The target is holo-[acyl-carrier-protein] synthase from Actinomycetes: MPPTAPGPELLVRPGVDVLCLGELDRLTTRPWFLRYAYSDRELGLAGALGPARRREFLAARFAAKEAVAKALGRGFGRGLAPRHIEIDRRDDGRPEVRLIGPATAHAARVGAITVSISHKNGVAVAVALAHLRPE

The starting antibody Fv, numbered sequentially along each chain (H: for heavy, L: for light, no prefix for target residues), is: VH: EVTLKESGPALVKPTQTLTLTCTFSGFSLSASRYTVGWIRQPPGKALEWLANIYYDDKKSYNPSLKNRLTISKDTSKNQVVLTMTNMDPVDTATYYCARLWGFAEFVWGQGTMVTVSS VL: DIQMTQSPSSLSASVGDRVTITCLASEDVDNLLAWYQQKPGKAPKLLIYAADELESGVPSRFSGSGSGTDYTLTISSLQPEDFATYYCQQYGSRRWTFGGGTKVEIK

Structure prediction before any mutation:
Amino acid sequence: MPPTAPGPELLVRPGVDVLCLGELDRLTTRPWFLRYAYSDRELGLAGALGPARRREFLAARFAAKEAVAKALGRGFGRGLAPRHIEIDRRDDGRPEVRLIGPATAHAARVGAITVSISHKNGVAVAVALAHLRPE
Amino acid sequence: EVTLKESGPALVKPTQTLTLTCTFSGFSLSASRYTVGWIRQPPGKALEWLANIYYDDKKSYNPSLKNRLTISKDTSKNQVVLTMTNMDPVDTATYYCARLWGFAEFVWGQGTMVTVSS
Amino acid sequence: DIQMTQSPSSLSASVGDRVTITCLASEDVDNLLAWYQQKPGKAPKLLIYAADELESGVPSRFSGSGSGTDYTLTISSLQPEDFATYYCQQYGSRRWTFGGGTKVEIK
Repeated sequence: MPPTAPGPELLVRPGVDVLCLGELDRLTTRPWFLRYAYSDRELGLAGALGPARRREFLAARFAAKEAVAKALGRGFGRGLAPRHIEIDRRDDGRPEVRLIGPATAHAARVGAITVSISHKNGVAVAVALAHLRPE
Repeated sequence: EVTLKESGPALVKPTQTLTLTCTFSGFSLSASRYTVGWIRQPPGKALEWLANIYYDDKKSYNPSLKNRLTISKDTSKNQVVLTMTNMDPVDTATYYCARLWGFAEFVWGQGTMVTVSS
Repeated sequence: DIQMTQSPSSLSASVGDRVTITCLASEDVDNLLAWYQQKPGKAPKLLIYAADELESGVPSRFSGSGSGTDYTLTISSLQPEDFATYYCQQYGSRRWTFGGGTKVEIK
């Protein structure tokens, strides 16, 4: 007996974003941008870091938010801001995506969103995979 | 210093296609995190947004102008191009390009006047 | 599209007066709102971005306030060079929209 028939086909959409850490340096000194781009929880986590790690933290999260938005097929605007795609940490330290506020409109359509973030030589890269439910 | 310069014909006949070019200096269209838009202003009237193109080549258009508009960019020439079909005398206006960078930094061109008449 | 209702359409004031101009958005624009000054024959000049951030080189008598759908530009002490038309613009969506403009005339 073959071990399995193929299961239902999963729709997976990737999103990728690349960000030079210096791109946000001027913006992340501005309170209006911090409130626009990051949730209160993310800002609390950032506030516990020293300047170099805070810079990397903020850039990495912004790249991840962009990657997730691309994977969902949605740009920011019309009520959706980067702060609504919250990047938290799992107990094992891996990033975890939470859709909050207006972003929850995508929650019924989404089975899972995973993100991986890496940085090297002043560049952050984020990759997101959105596992969408069949209609 | 970033500057934008609009160029194109000053006079267009009705039904013709208008092509406008925005040329950037001090800024490269190969960069990230920008939006370039086209805006027009008929004489004595308010500003009207026409189209946007994003750094990742996504586009948006004013829906009241239906399918008359096409926006594109040529990174090798550092230019953004707007095409508007089926011109009519009511389209007489000053046409501007503008760039938004990082949600904060708007830079406008000086504008180019386009007159549509027989 | 997000409609921007700007008021008043014109006003007349004396040098030294406090002037306020309002902009009402049909939807929340998340403070991504700009104010421009435009003089005849010139491109618009950015005064305020992100609702309340003063652009570099703009005099401190200009200020912006508001949130959500309601936004205000204030000139605390009107100067002769402030004769111009003022526009608000939302950029909180993919489709930018402008207010109808406010012409400020100095007596």

All structures and binding effects here are model predictions, and experiments might show something different.

## H:Gly102

What happens when H:Gly102 in CDR-H3 changes to Met? The mutation is predicted to be advantageous, and this mutant becomes the parent sequence. Glycine only grazes Leu27, whereas methionine packs against both Glu23 and Leu27 on a target helix. The added burial probably outweighs the lost contact between H:Phe103 and Trp32.

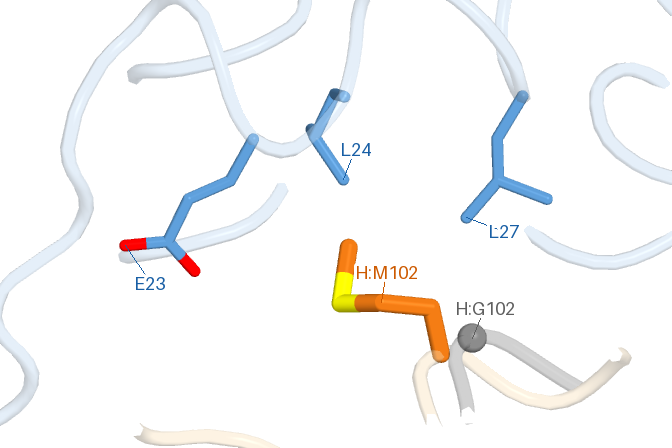
H:Gly102 to Met beside Glu23, Leu24 and Leu27, with the old side chain gray, the new one orange and target residues blue. Each close-up shows one of several predicted models, with close polar atoms joined by dashes; the discussion ignores those that don't recur across predictions.

## H:Asp56 and L:Gly92

How does H:Asp56 to Glu fare alongside L:Gly92 to Tyr? The pair is predicted to be advantageous, and both are carried forward. In CDR-H2, the longer glutamate forms a salt bridge with Arg78, where aspartate had no steady partner. In CDR-L3, tyrosine keeps the backbone hydrogen bond to Arg78 and adds packing and hydrogen bonding with Gly79, although L:Glu27 loses its bridge to Arg78. Either mutation could account for the gain.

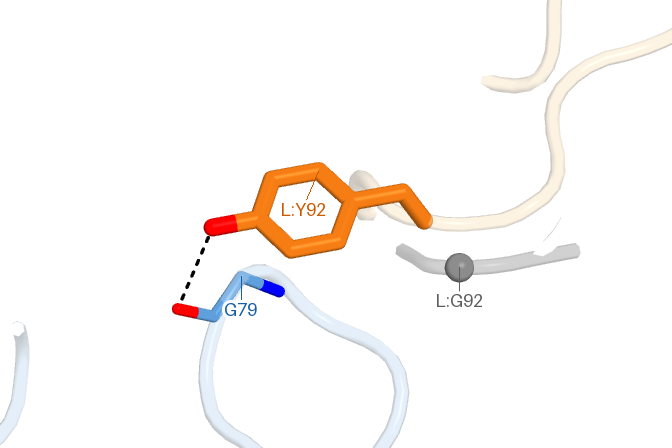
L:Gly92 to Tyr, shown with Gly79.

## L:Ser93

What about L:Ser93 to Asp, next door in CDR-L3? Predicted to be advantageous, it joins the parent sequence. Serine merely brushes the loop from Gly77 to Gly79, while aspartate packs against Arg78 and pairs with its positive charge, a likely source of the benefit. Meanwhile, H:Glu56 switches from Arg78 to Lys70, which also gains a hydrogen bond from H:Tyr55.

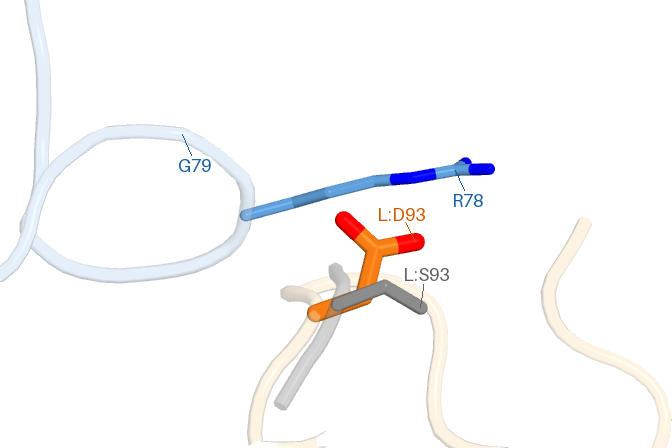
L:Ser93 to Asp beside Arg78 and Gly79.

## A branched side chain at L:Asp30

What does L:Asp30 to Val do in CDR-L1? It is predicted to be tolerated, with no clear gain, so the parent sequence stays. The salt bridge to Arg83 gives way to packing against Tyr36, and the hydrophobic contact may make up for the lost charge pair.

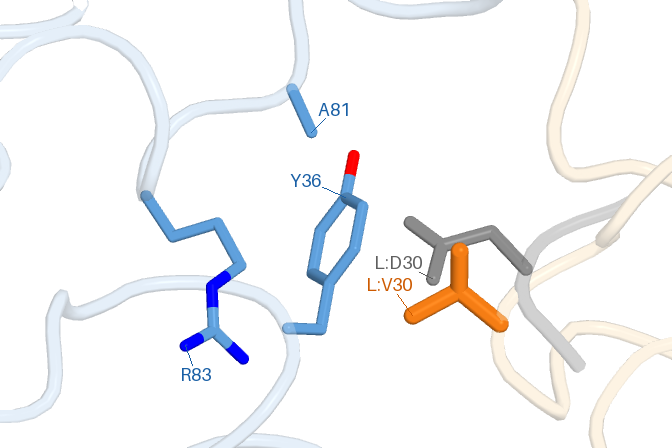
L:Asp30 to Val with Tyr36, Ala81 and Arg83.

## A positive charge at L:Asp30

And L:Asp30 to Lys? This mutation is predicted to be severely damaging and is dropped. The Arg83 bridge disappears, lysine finds no stable contact, and H:Tyr55 and H:Glu56 let go of Lys70. Since valine also gives up the bridge, the likelier problem is placing a positive charge near an arginine.

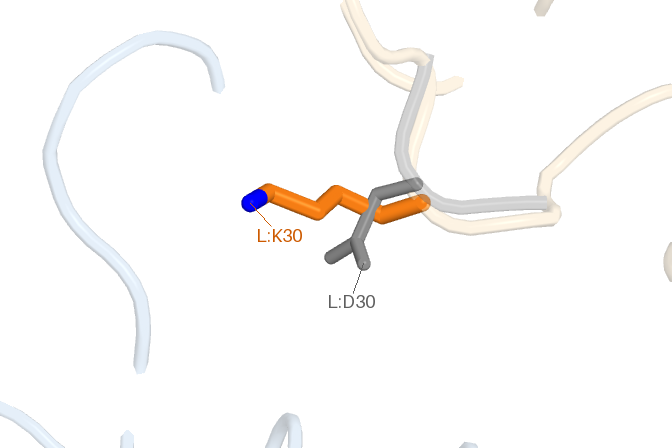
L:Asp30 to Lys, with the old binder laid over the new pose and no target residue near enough to draw.

## H:Tyr54 and L:Glu27

What follows from combining H:Tyr54 to Trp with L:Glu27 to Arg? The combination is predicted to be damaging, and neither is kept. In CDR-H2, tryptophan loses tyrosine's faint contact with Phe76. In CDR-L1, L:Glu27 bridges to Arg78 in the current parent sequence, but arginine has no lasting partner. Charge repulsion is plausible, though the two effects cannot be separated.

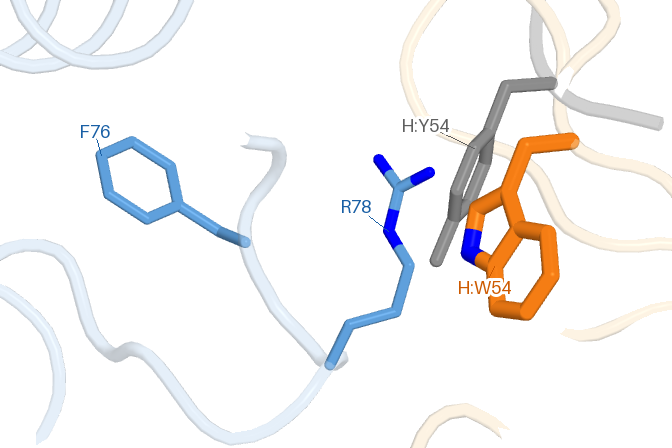
H:Tyr54 to Trp, shown with Phe76 and Arg78.

## L:Glu27 and L:Glu53

How about L:Glu27 to Lys together with L:Glu53 to Leu? These are predicted to be highly damaging, leaving the parent sequence in place. Beforehand, L:Glu27 pairs with Arg78, while L:Glu53 in CDR-L2 pairs with Arg30 and rests against Trp32. The mutant cannot be placed reliably on the target, so its contacts are unknown. Removing acids that face arginines is a reasonable suspect.

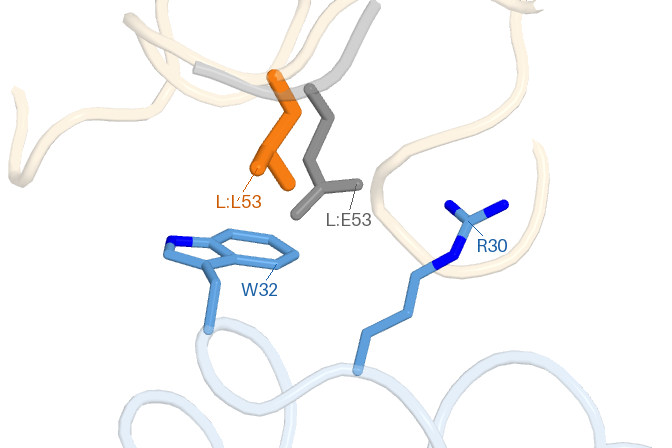
L:Glu53 to Leu with Arg30 and Trp32.

## H:Arg33 and H:Phe103

What is the effect of H:Arg33 to Gln plus H:Phe103 to Tyr? It is predicted to be damaging, so both are discarded. The CDR-H1 arginine bridges to Asp17, Glu23 and Glu66, hydrogen bonds to the Val18 backbone and lies against Leu19. Neutral glutamine manages only a hydrogen bond to Glu66. In CDR-H3, tyrosine retains Phe33, Tyr36 and Phe62 but loses Phe76. The arginine network looks like the greater loss, although no mutant isolates it.

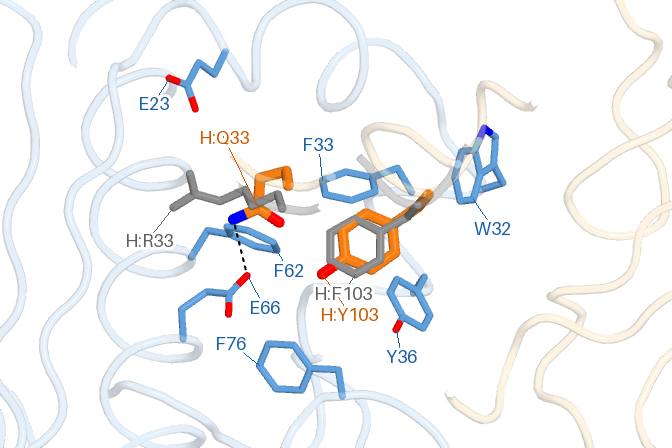
H:Phe103 to Tyr and H:Arg33 to Gln among Glu23, Trp32, Phe33, Tyr36, Phe62, Glu66 and Phe76.

## H:Tyr54 and H:Glu105

Where does H:Tyr54 to Gly with H:Glu105 to Leu lead? The pair is predicted to be tolerated, but is not adopted. Glycine gives up the light touch on Phe76, and leucine in CDR-H3 only skims Arg26, glutamate's former salt bridge partner. New packing elsewhere, including H:Met102 against Leu24, may compensate.

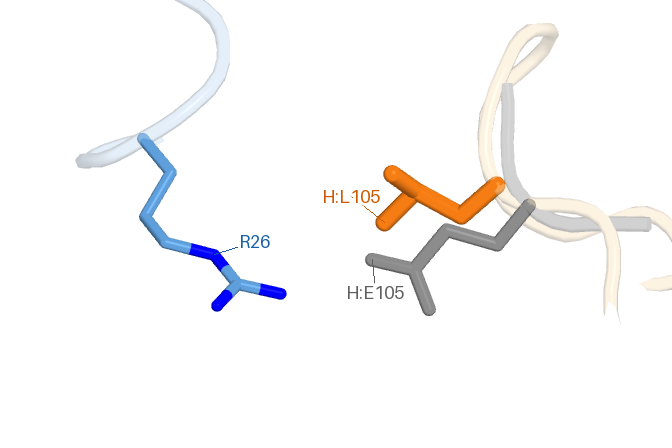
H:Glu105 to Leu beside Arg26.

## L:Tyr49

Does the framework mutation L:Tyr49 to Asp make a difference? The predicted effect is neutral, and the parent sequence stands. Tyrosine's packing against Trp32 is exchanged for a salt bridge with Arg30. Elsewhere, CDR-H3 gains packing while H:Tyr55 loses hydrogen bonds, and the trades appear to balance.

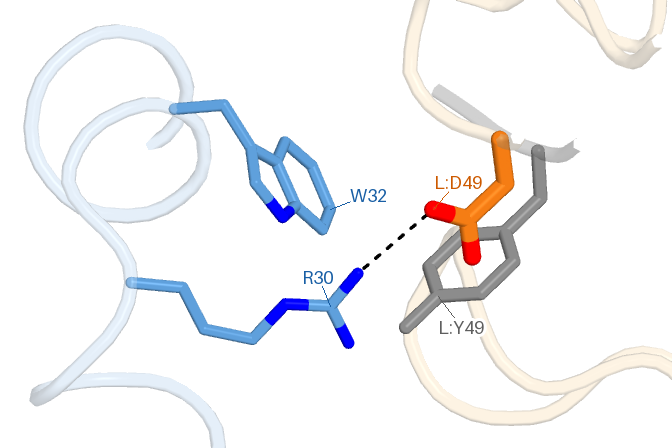
L:Tyr49 to Asp with Arg30 and Trp32.

## L:Glu27

What does L:Glu27 to Ser do on its own? It is predicted to be severely damaging and is left behind. Serine has no steady contact to replace the Arg78 salt bridge, and L:Ile2 and L:Tyr92 lose their hold on Arg78 too. Like charges also draw close, with L:Arg95 near Arg78 and H:Glu56 near Asp17. This single mutation suggests that the glutamate helps organize the contacts around Arg78.

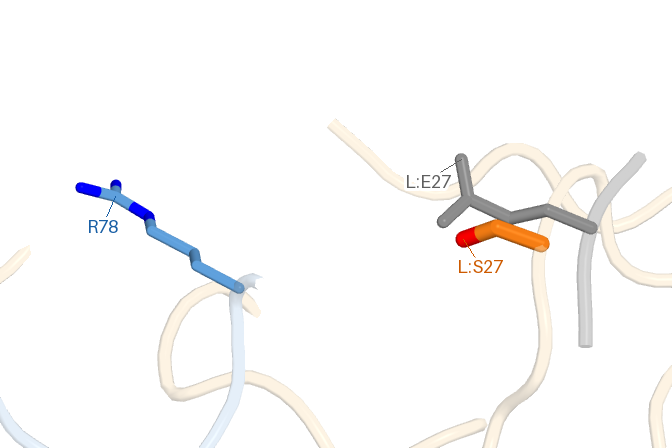
L:Glu27 to Ser, shown with Arg78.

## A ring at L:Asp30

How does L:Asp30 to Pro compare? Proline is predicted to be tolerated, without displacing the parent sequence. It loses the Arg83 bridge and makes no regular contact itself, while L:Tyr92 picks up Tyr36. Together with valine and lysine, it suggests that this position accepts neutral residues but not a positive one.

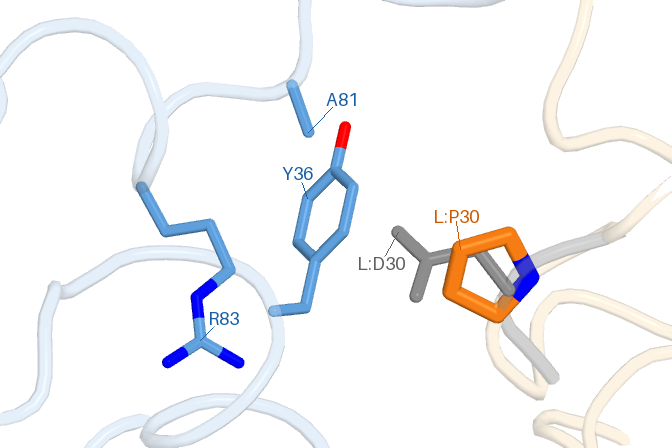
L:Asp30 to Pro with Tyr36, Ala81 and Arg83.

## H:Phe103 and L:Tyr92

What if H:Phe103 to Val accompanies L:Tyr92 to Asp? Together they are predicted to be advantageous, giving a new parent sequence. Valine keeps Phe33 and Tyr36, gives up Phe62 and Phe76, and gains Trp32. Its smaller size may leave room for its neighbors, as H:Trp101 now reaches Leu27 and H:Met102 reaches Leu24 and Phe33.

Aspartate retains packing against Gly77 and hydrogen bonds to the Arg78 backbone, but loses the bond to Gly79. Its charge may suit this arginine-bearing loop, though neither mutation can be credited alone.

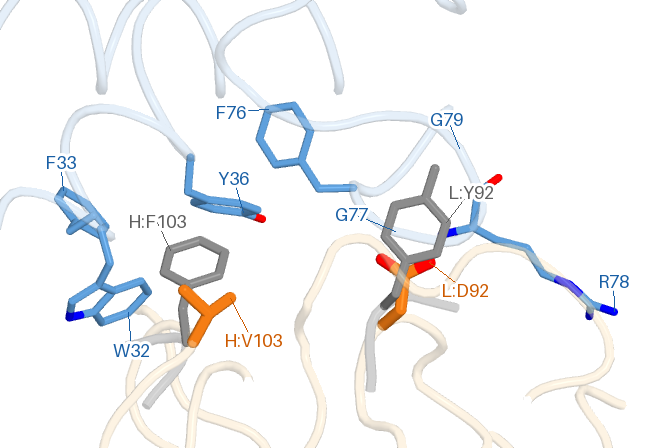
H:Phe103 to Val and L:Tyr92 to Asp with Trp32, Phe33, Tyr36 and the stretch from Phe76 to Gly79.

## L:Asp93

What comes of L:Asp93 to Phe? The swap is predicted to be tolerated, and the parent sequence keeps its aspartate. Phenylalanine cannot form the salt bridge but still packs against Arg78. Aromatic rings often sit well against arginine, which may explain the even result.

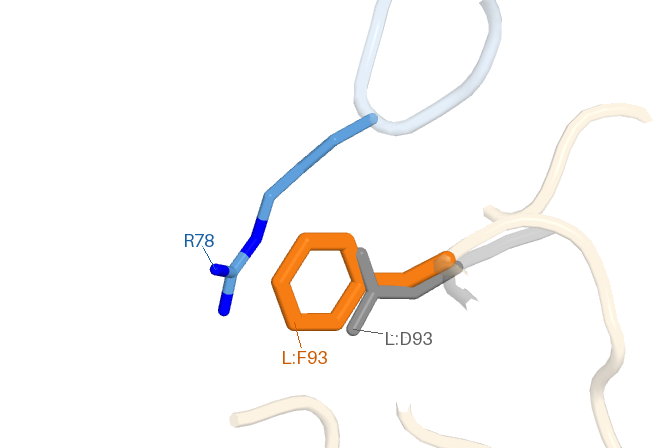
L:Asp93 to Phe beside Arg78.

## L:Tyr49 and L:Asp93

How do L:Tyr49 to Gln and L:Asp93 to Tyr behave together? They are predicted to be damaging and are not retained. Glutamine hardly reaches Arg30, whereas L:Tyr49 hydrogen bonds to it and packs against Trp32. L:Tyr93 lies against Arg78 without the salt bridge, and CDR-H3 loses some packing. Each position has tolerated a different substitution, so the contacts do not settle which mutation is responsible.

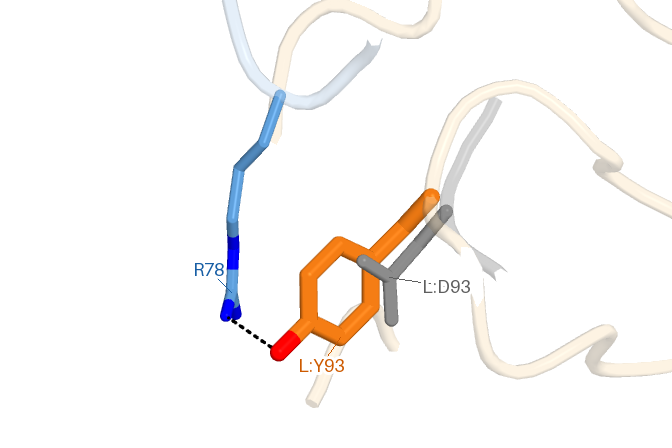
L:Asp93 to Tyr beside Arg78.

## What this target wants

The best design carries H:Asp56 to Glu, H:Gly102 to Met, H:Phe103 to Val, L:Gly92 to Asp (by way of Tyr) and L:Ser93 to Asp. Its modelled interface is confident, and it is predicted to be a large improvement on the start.

Its sequence is: VH: EVTLKESGPALVKPTQTLTLTCTFSGFSLSASRYTVGWIRQPPGKALEWLANIYYEDKKSYNPSLKNRLTISKDTSKNQVVLTMTNMDPVDTATYYCARLWMVAEFVWGQGTMVTVSS VL: DIQMTQSPSSLSASVGDRVTITCLASEDVDNLLAWYQQKPGKAPKLLIYAADELESGVPSRFSGSGSGTDYTLTISSLQPEDFATYYCQQYDDRRWTFGGGTKVEIK

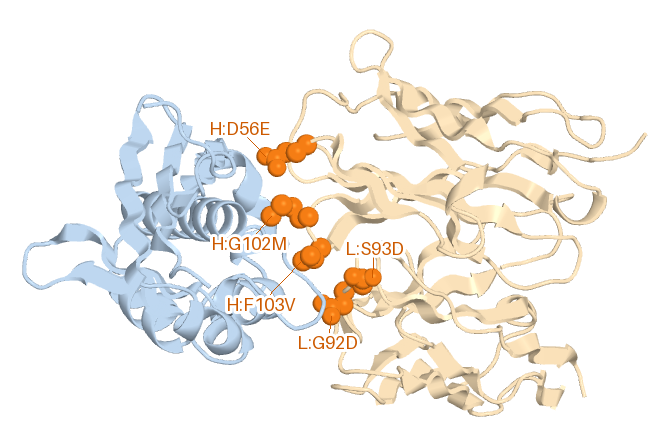
The whole final complex, with the target pale blue, the binder pale orange and side chains that differ from the start as orange spheres.

The predictions favor a hydrophobic CDR-H3 against the helical surface formed by Leu24, Leu27, Trp32, Phe33, Tyr36 and Phe62. Long, flexible H:Met102 and compact H:Val103 cover it, flanked by H:Trp101 and H:Ala104.

Around that patch, they favor complementary charges. H:Arg33 meets Asp17, Glu23 and Glu66, while H:Glu56 faces Lys70 and L:Glu53 faces Arg30. Arg78 is surrounded by L:Glu27, L:Asp92 and L:Asp93, with the strongest case for keeping L:Glu27. The salt bridges from L:Asp30, L:Asp93 and H:Glu105 appear replaceable.

The predictions argue against a positive charge at L:Asp30 and against removing the acid at L:Glu27. On the weaker evidence of paired mutations, they also favor leaving H:Arg33 and L:Glu53 intact.